The target was ribosome-binding factor A from candidate division TM6 bacterium RIFCSPHIGHO2_12_FULL_32_22: MSFSRLSDIKRNQKESLIFRVISDLYLQASLEDKNLIGLIPTRASLSSDKSKCFIMFYDPDGLEAFKKKLEILKLYKPSIRAALAKKIKSRYVPDLAFKFDEQFEKEQKIHEILDKVKKEDKF

The starting design was a minibinder of 63 residues: QKIEILRELSRFFFKEYIKEQSKVQEEFRKSGPNSKLLKKYIKLYNKFMKRFIKVQELINELQ

Backbone model:
């Protein structure tokens, strides 16, 4: 395993921790504000210098529905970042950006197609 | 192949994580914060989320 691979594993572990914490914080916010219900956190991605973290969401009702909930979610962003800071015990807490997970949506459609093909006798 | 099996497992845990998230939200609205059933759904939500995360880490290590 190369040094580059070890660095990737370490980055992925940090992204996983952030994702876990943010998913819990989103759930809590959605209990307090039902206008946030319908979002599904899918992953967290750190920028190369780790100064910014993109939190990806899927919305089964599509991009326009996500955009409406995003305006509400932005109001919670300072509270979410502050709570994240307490939980990850790091001197450097990334800025958060909330994004729609277009790749996840595409993958869902692909798996539906593959499931239909699997039911056929021959590929 | 090992990585495709992990991807299928990831999709399963993710679907369960979504389902439990919805159950937590619905149960809280219906019954409030002190529901025994709410506590059960939160435990399941956390379990499936952690398993999803772990499988994703394994997939990334193989690539």
């Amino acid at each position: 395993m190369s040094f580059s691979r070890l660095s990737d594993i370490k980055r992925n572990q940090k992204e996983s921790l952030i994702f876990r914490v943010i998913s819990d914080l989103y759930l809590q916010a959605s209990l307090e504000d039902k206008n946030l219900i319908g979002l599904i956190p899918t992953r967290a991605s750190l920028s190369s210098d780790k100064s910014k973290c993109f939190i990806m969401f899927y919305d089964p009702d599509g991009l326009e529905a996500f955009k409406k909930k995003l305006e509400i979610l932005k109001l919670y962003k300072p509270s979410i970042r502050a709570a994240l800071a307490k939980k990850i015990k790091s001197r450097y807490v990334p800025d958060l950006a909330f994004k729609f997970d277009e790749q996840f949506e595409k993958e869902q459609k692909i798996h539906e197609i593959l499931d239909k093909v699997k039911k056929e006798d021959k590929f | 192949q090992k990585i495709e099996i992990l991807r299928e497992l990831s999709r399963f845990f993710f679907k369960e994580y979504i389902k439990e998230q919805s159950k937590v939200q619905e149960e809280f609205r219906k019954s409030g914060p002190n529901s025994k059933l709410l506590k059960k759904y939160i435990k399941l939500y956390n379990k499936f989320m952690k398993r999803f995360i772990k499988v994703q880490e394994l997939i990334n290590e193989l690539q």

The site combined a helical face, carrying the target's Ser16, Phe19, Arg20, Ser23, Tyr26, Leu27, Ser30 and Leu31, with a loop and strand running from Ile37 to Thr42. The binder's first helix reached from target His111 across the strand to Leu31, while its second helix covered the target from Ser16 to Leu27. All structures and outcomes described here were predicted by computation, and none was measured in an experiment. Each candidate was made by swapping residues in the parent, the best design at that point.

Under E8A, predicted binding to the target was essentially unaffected. Binder Glu8, in the first helix, had no stable contact with the target, and neither did alanine. Removing its charge apparently cost the interface nothing, and the parent was kept.

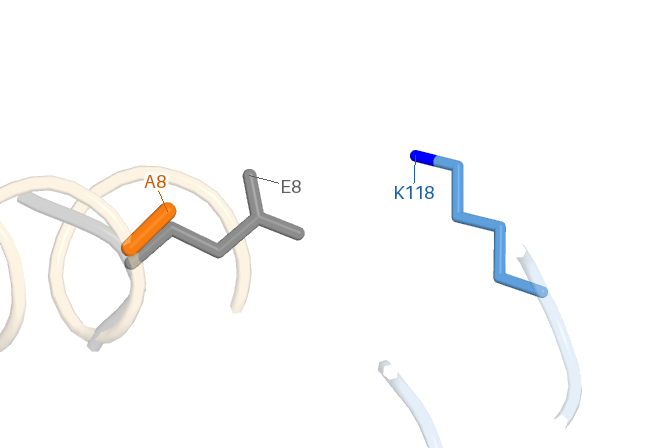
E8A is shown with target Lys118, with the old side chain in gray, the new one in orange and the target residue in blue. The close-ups each come from a single predicted structure, whose polar contacts are dashed; the discussion ignores those that don't recur across predictions.

The L62R swap was neutral for modelled binding. Near the end of the binder's second helix, neither leucine nor arginine settled against the target, which probably explains why so large a change in chemistry mattered so little. It was not carried forward.

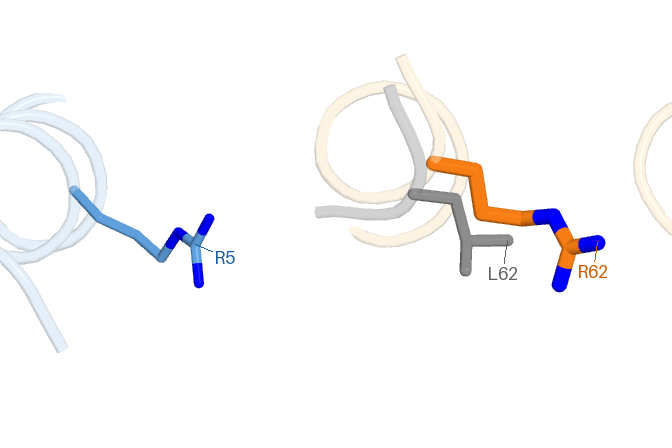
L62R is shown with target Arg5.

Following R11Q, Q25K, M49Y and E61D, predicted affinity fell below that of the parent. Binder Gln11 still lay against target His111 but lacked arginine's hydrogen bond, and binder Lys25 kept target Ile37 while losing Ser30 and Leu31. Binder Tyr49 left target Arg20 for a broad patch that included Ser23, Tyr26 and Pro41, while binder Asp61 only grazed the surface. The whole binder sat differently, so no single swap could be blamed, and the set was dropped.

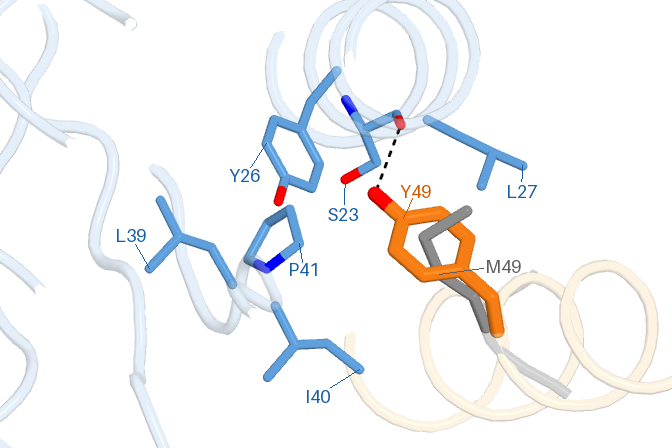
M49Y is shown with target Ser23, Tyr26, Leu27, Ile40 and Pro41, with the old binder laid onto the new pose.

For this binder, Y17T greatly hindered predicted binding and was rejected. Tyr17, in the first helix, had hydrogen-bonded to the backbone of target Pro41; with threonine, the binder could not be placed reliably. The lost bond need not have been the cause, since threonine is also much shorter and, branching close to the backbone, less comfortable in a helix.

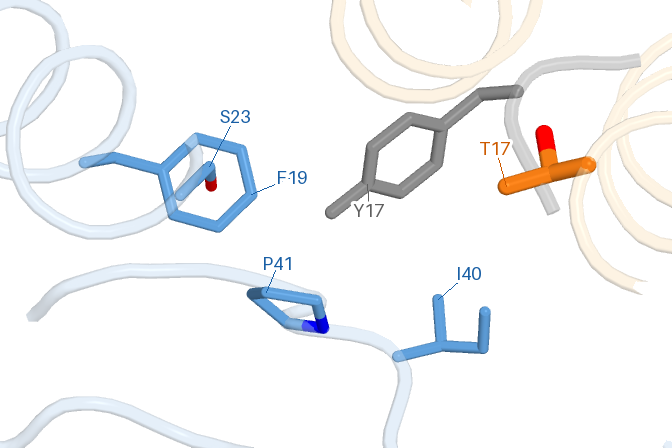
Y17T is shown with target Phe19, Ser23, Ile40 and Pro41.

Relative to the parent, V24T, K50Q, E61S and L62I did not appreciably alter the computed association. Binder Thr24, nearly the same shape as valine, kept its place against target Leu27 and Leu31. Binder Gln50 stayed against target Arg20 without lysine's like charge, and binder positions 61 and 62 remained peripheral. Binder Met49 also picked up target Ser23, but these changes brought no net gain, and the parent stayed.

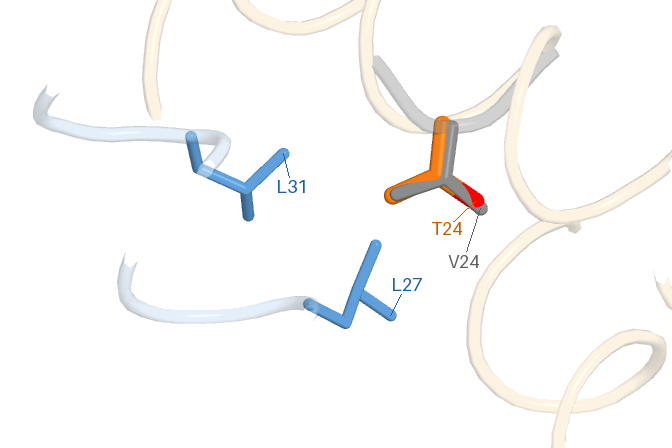
V24T is shown with target Leu27 and Leu31.

The candidate with Q21H, Q25H, K50Y and I53Q was predicted to bind far more weakly than the parent. Binder Gln21 had rested on target Tyr26 and hydrogen-bonded to the backbone of Leu39, whereas histidine only brushed that region. Binder His25 kept the bond to target Ser30, and binder Tyr50 stayed on target Arg20. Binder Gln53 gained hydrogen bonds to target Ser16 but left Arg20, and binder Phe52 lost target Phe19. The new contacts apparently did not repay the lost ones, and the candidate was discarded.

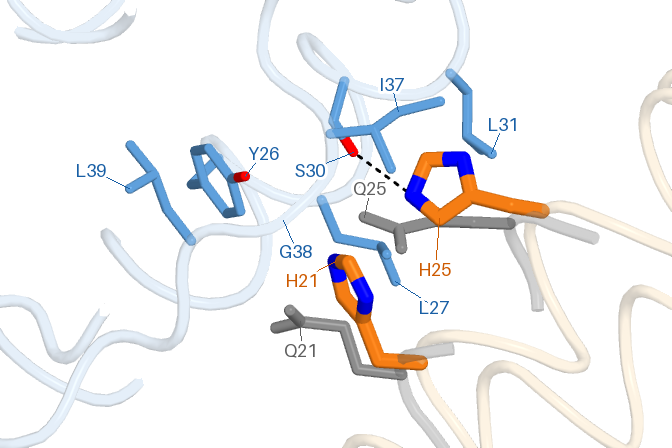
Q25H and Q21H are shown with target Tyr26, Ser30, Leu31, Ile37 and Leu39.

Under R11V, F28M, E57D and L62M, modelled binding was much worse. In the parent, binder Arg11 and Glu57 had hydrogen-bonded to target His111 and Ser16, and binder Phe28 had covered target Leu31. Shorter side chains at 11 and 57 may have fallen out of reach, but there was no dependable complex in which to check. None of the swaps was kept.

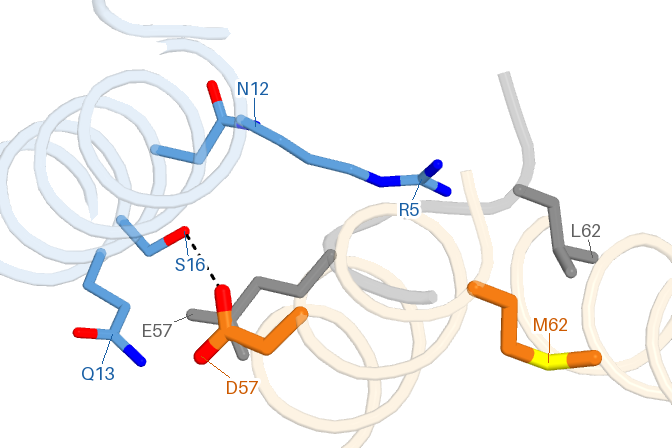
E57D and L62M are shown with target Arg5, Asn12, Gln13 and Ser16.

The Q25L swap badly hurt predicted binding. Binder Gln25, in the first helix, had done two jobs, hydrogen-bonding to target Ser30 while lying against Leu31 and Ile37. Leucine offers hydrophobic surface but cannot make that bond, a plausible reason why no convincing bound arrangement emerged. Glutamine stayed.

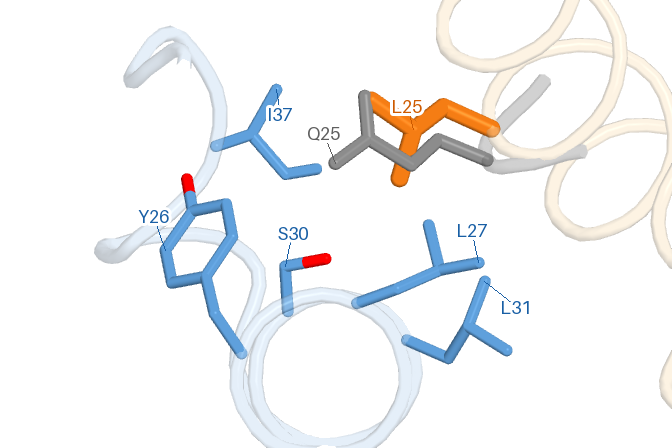
Q25L is shown with target Ser30, Leu31 and Ile37.

Following Y17M, expected affinity was maintained at about the parent's level. Binder Met17 lost the bond to target Pro41 and made no lasting contact, while binder Lys50 and Ile53 slipped off target Arg20 and Ser16, respectively. The contacts did not explain this tolerance. Set beside Y17T, it suggested that a long, helix-compatible side chain mattered more than the hydrogen bond. The parent kept its tyrosine.

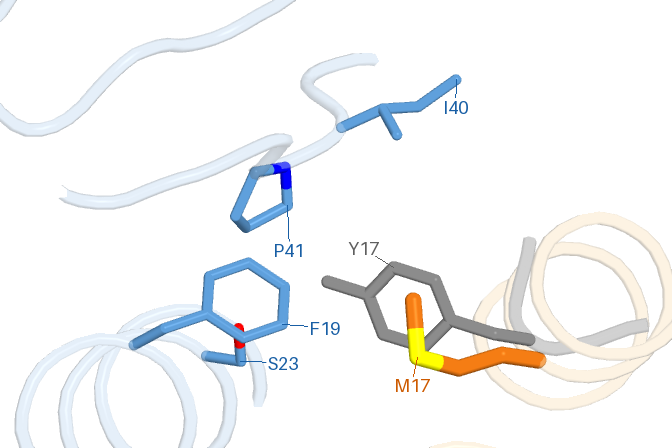
Y17M is shown with target Phe19, Ser23, Ile40 and Pro41.

On its own, F28M hindered computed binding. Both side chains reached from the first helix to target Leu31, so the contact itself survived. A broad, rigid ring may cover that leucine better than a flexible methionine does. Binder Phe28 was retained.

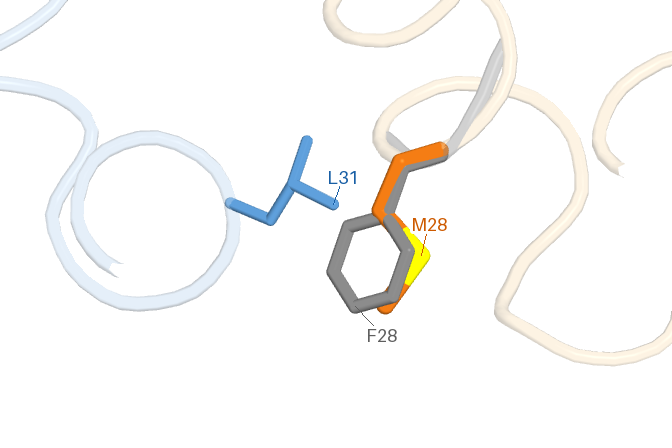
F28M is shown with target Leu31.

Relative to the parent, R11Y, V24R, Q25F and F52V sharply weakened the predicted association, and the binder found no well-defined position. The set removed the side chains that had bonded to target His111 and Ser30, put a charge where valine had met target Leu27 and Leu31, and shrank a partner of target Phe19. Any of these could have contributed, and all were dropped.

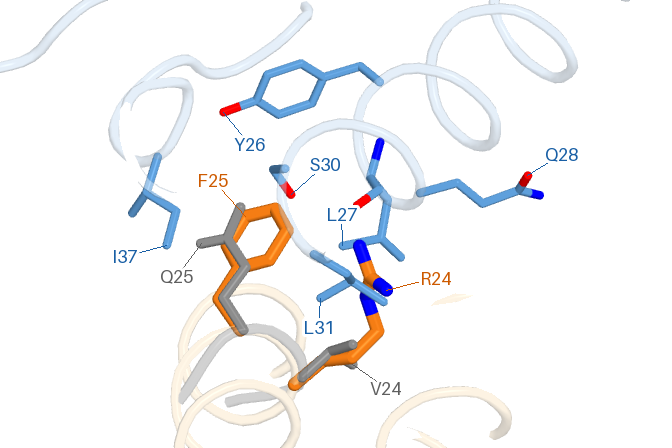
Q25F and V24R are shown with target Leu27, Ser30, Leu31 and Ile37, with the variant laid onto the earlier design's pose.

The V24W candidate was expected to bind much more weakly than the parent. Binder Val24 had nestled against target Leu27 and Leu31, whereas tryptophan gave no trustworthy complex. Since the similarly sized threonine had been tolerated, the likely problem was too much bulk for the space. Valine stayed.

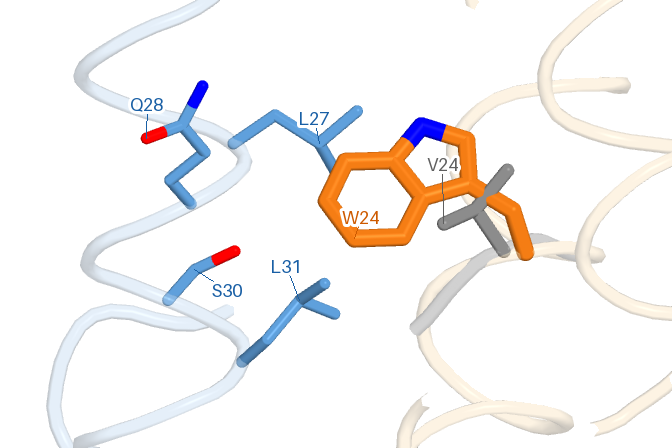
V24W is shown with target Leu27, Gln28, Ser30 and Leu31, with the variant laid onto the earlier design's pose.

Under M49L, predicted binding to the target was better. Binder Met49, in the second helix, had leaned on target Arg20, while leucine settled against Phe19 and Ser23. Leucine is compact, favors helices and has less flexibility to lose on binding, so it probably made a better partner for the aromatic ring. This candidate became the parent.

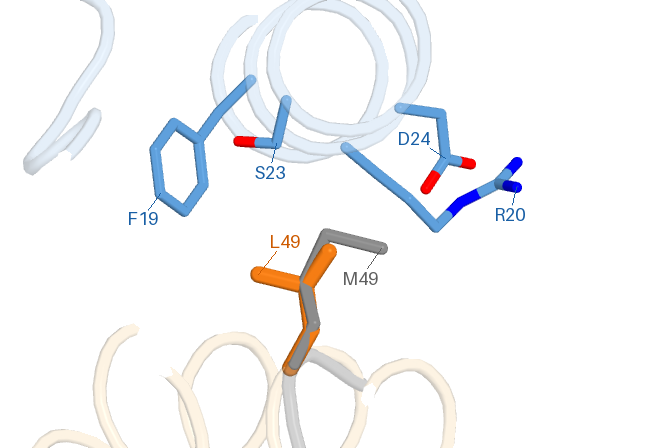
M49L is shown with target Phe19, Arg20, Ser23 and Asp24.

Together, R11N, I18W, V24E and E61D severely hurt modelled binding. The binder shifted, with its Trp18 meeting target Pro60 where isoleucine had met Ile40. Binder Glu24 lost target Leu27 and Leu31, as might be expected of a charge offered to a hydrophobic patch. Binder Asn11 and Asp61 hydrogen-bonded to target His111 and Ser16, but this apparently did not compensate, and the M49L parent stood.

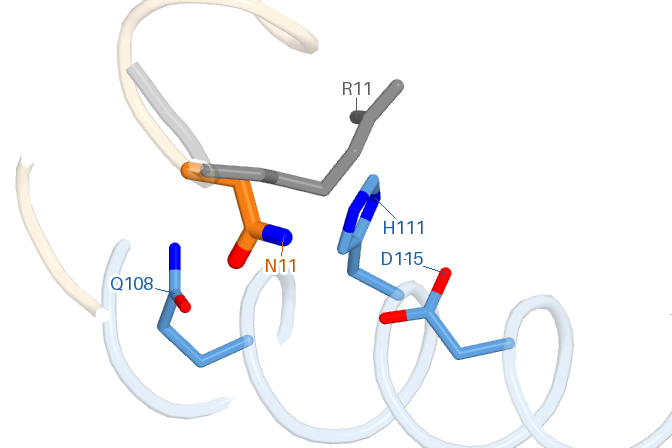
R11N is shown with target Gln108, His111 and Asp115, with the old binder laid onto the new pose.

Following R11D, Q25Y, F28W and E57Q, computed affinity decreased steeply from the parent's. Binder Asp11 lost target His111, although binder Tyr25, Trp28 and Gln57 kept their predecessors' partners, including target Ser30, Leu31 and Ser16. Among other changes, binder Gln21 came off target Tyr26 and binder Leu49 off target Ser23. The larger rings may have disturbed the surrounding fit, but their effect was not isolated. The set was rejected.

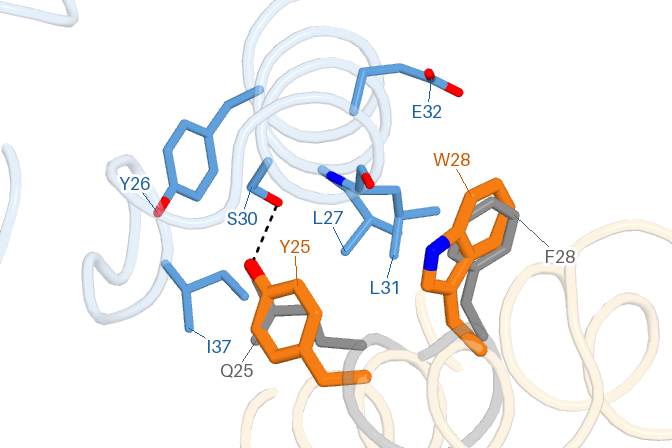
Q25Y and F28W are shown with target Leu27, Ser30, Leu31 and Ile37.

For this binder, Y17E, R29Y, F52M and E57D strongly hindered predicted binding. The original residues had contacted target Pro41, Lys34, Phe19 and Ser16, respectively, so both binder helices were altered at once. No reliable structure emerged to show which change mattered, and the parent was unchanged.

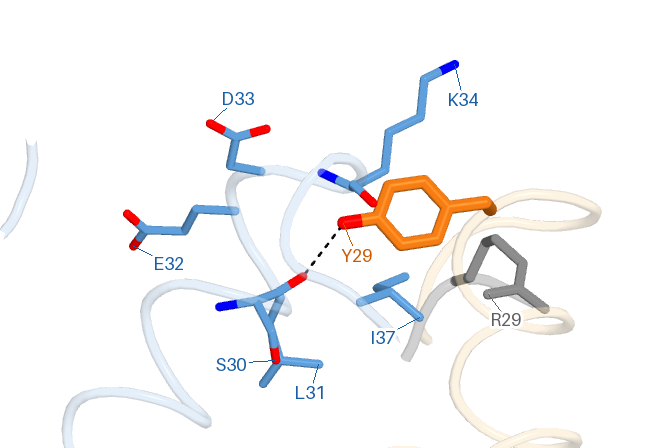
R29Y is shown with target Ser30, Leu31, Lys34 and Ile37.

Relative to the parent, Y17H, Q21R, R29A and Y45L greatly weakened the modelled association. Binder Tyr17, Gln21 and Tyr45 had hydrogen-bonded to the target backbone at Pro41, Leu39 and Ser23. Those bonds vanished, as did the contact with target Lys34. The binder moved, and its Arg21 formed salt bridges with target Asp59 and Asp61. These charge pairs seemed a poor exchange for the original anchors, and the candidate was set aside.

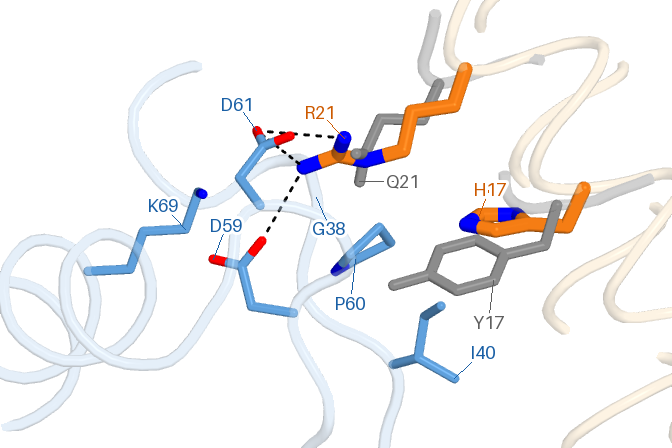
Q21R and Y17H are shown with target Ile40, Asp59, Pro60, Asp61 and Lys69, with the old binder laid onto the new pose.

The candidate with I5T, F28Y, K50D and E61L was predicted to bind more strongly than the parent. Binder Lys50 had no stable partner in that parent, whereas aspartate formed a salt bridge with target Arg20. Binder Leu61 kept a backbone hydrogen bond to target Arg5 and added hydrophobic contact with Ile9. Binder Tyr28 preserved a ring over target Leu31, and binder position 5 stayed out of contact. The charge pair and added packing were plausible sources of the gain, though neither was tested alone. All four swaps were carried forward.

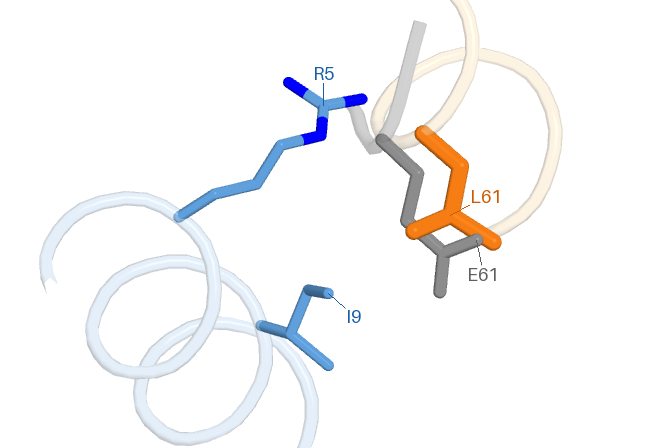
E61L is shown with target Arg5 and Ile9.

The best design overall carried I5T, F28Y, M49L, K50D and E61L, had a confidently modelled interface and was predicted to bind better than the start: QKIETLRELSRFFFKEYIKEQSKVQEEYRKSGPNSKLLKKYIKLYNKFLDRFIKVQELINLLQ

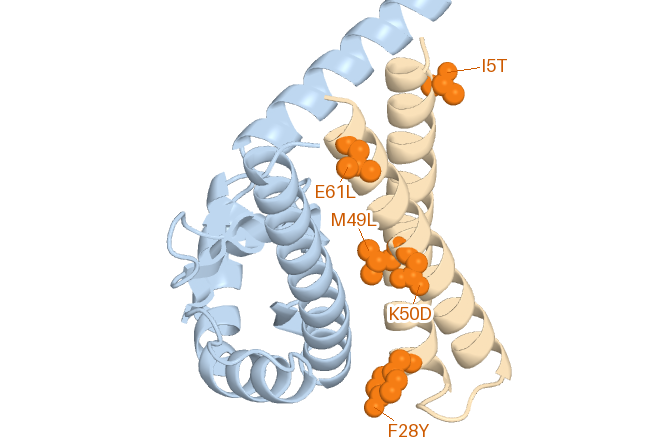
The final complex is shown with the target in pale blue, the binder in pale orange and the side chains that differ from the start as orange spheres.

On the binder's first helix, the predictions favored a small side chain at 24 against target Leu27 and Leu31, glutamine at 25 for target Ser30, and phenylalanine or tyrosine at 28 over target Leu31. Position 17 accepted tyrosine or methionine. Binder Phe14 and Ile18 supplied hydrophobic cover for target Ile40, while binder Arg11 and Gln21 hydrogen-bonded to target His111 and Leu39, although none of these four was changed alone.

On the second helix, they favored leucine at 49, joining binder Phe52 and Ile53 around target Phe19, with binder Tyr45 and Glu57 bonding to target Ser23 and Ser16. As part of a combined change, they also favored an acid at 50 facing target Arg20 and a hydrophobic residue at 61 beside target Ile9. They argued against bulk, and probably charge, at binder position 24, as well as threonine at 17, leucine at 25, methionine at 28, and sets of swaps that gave up several hydrogen-bond anchors at once.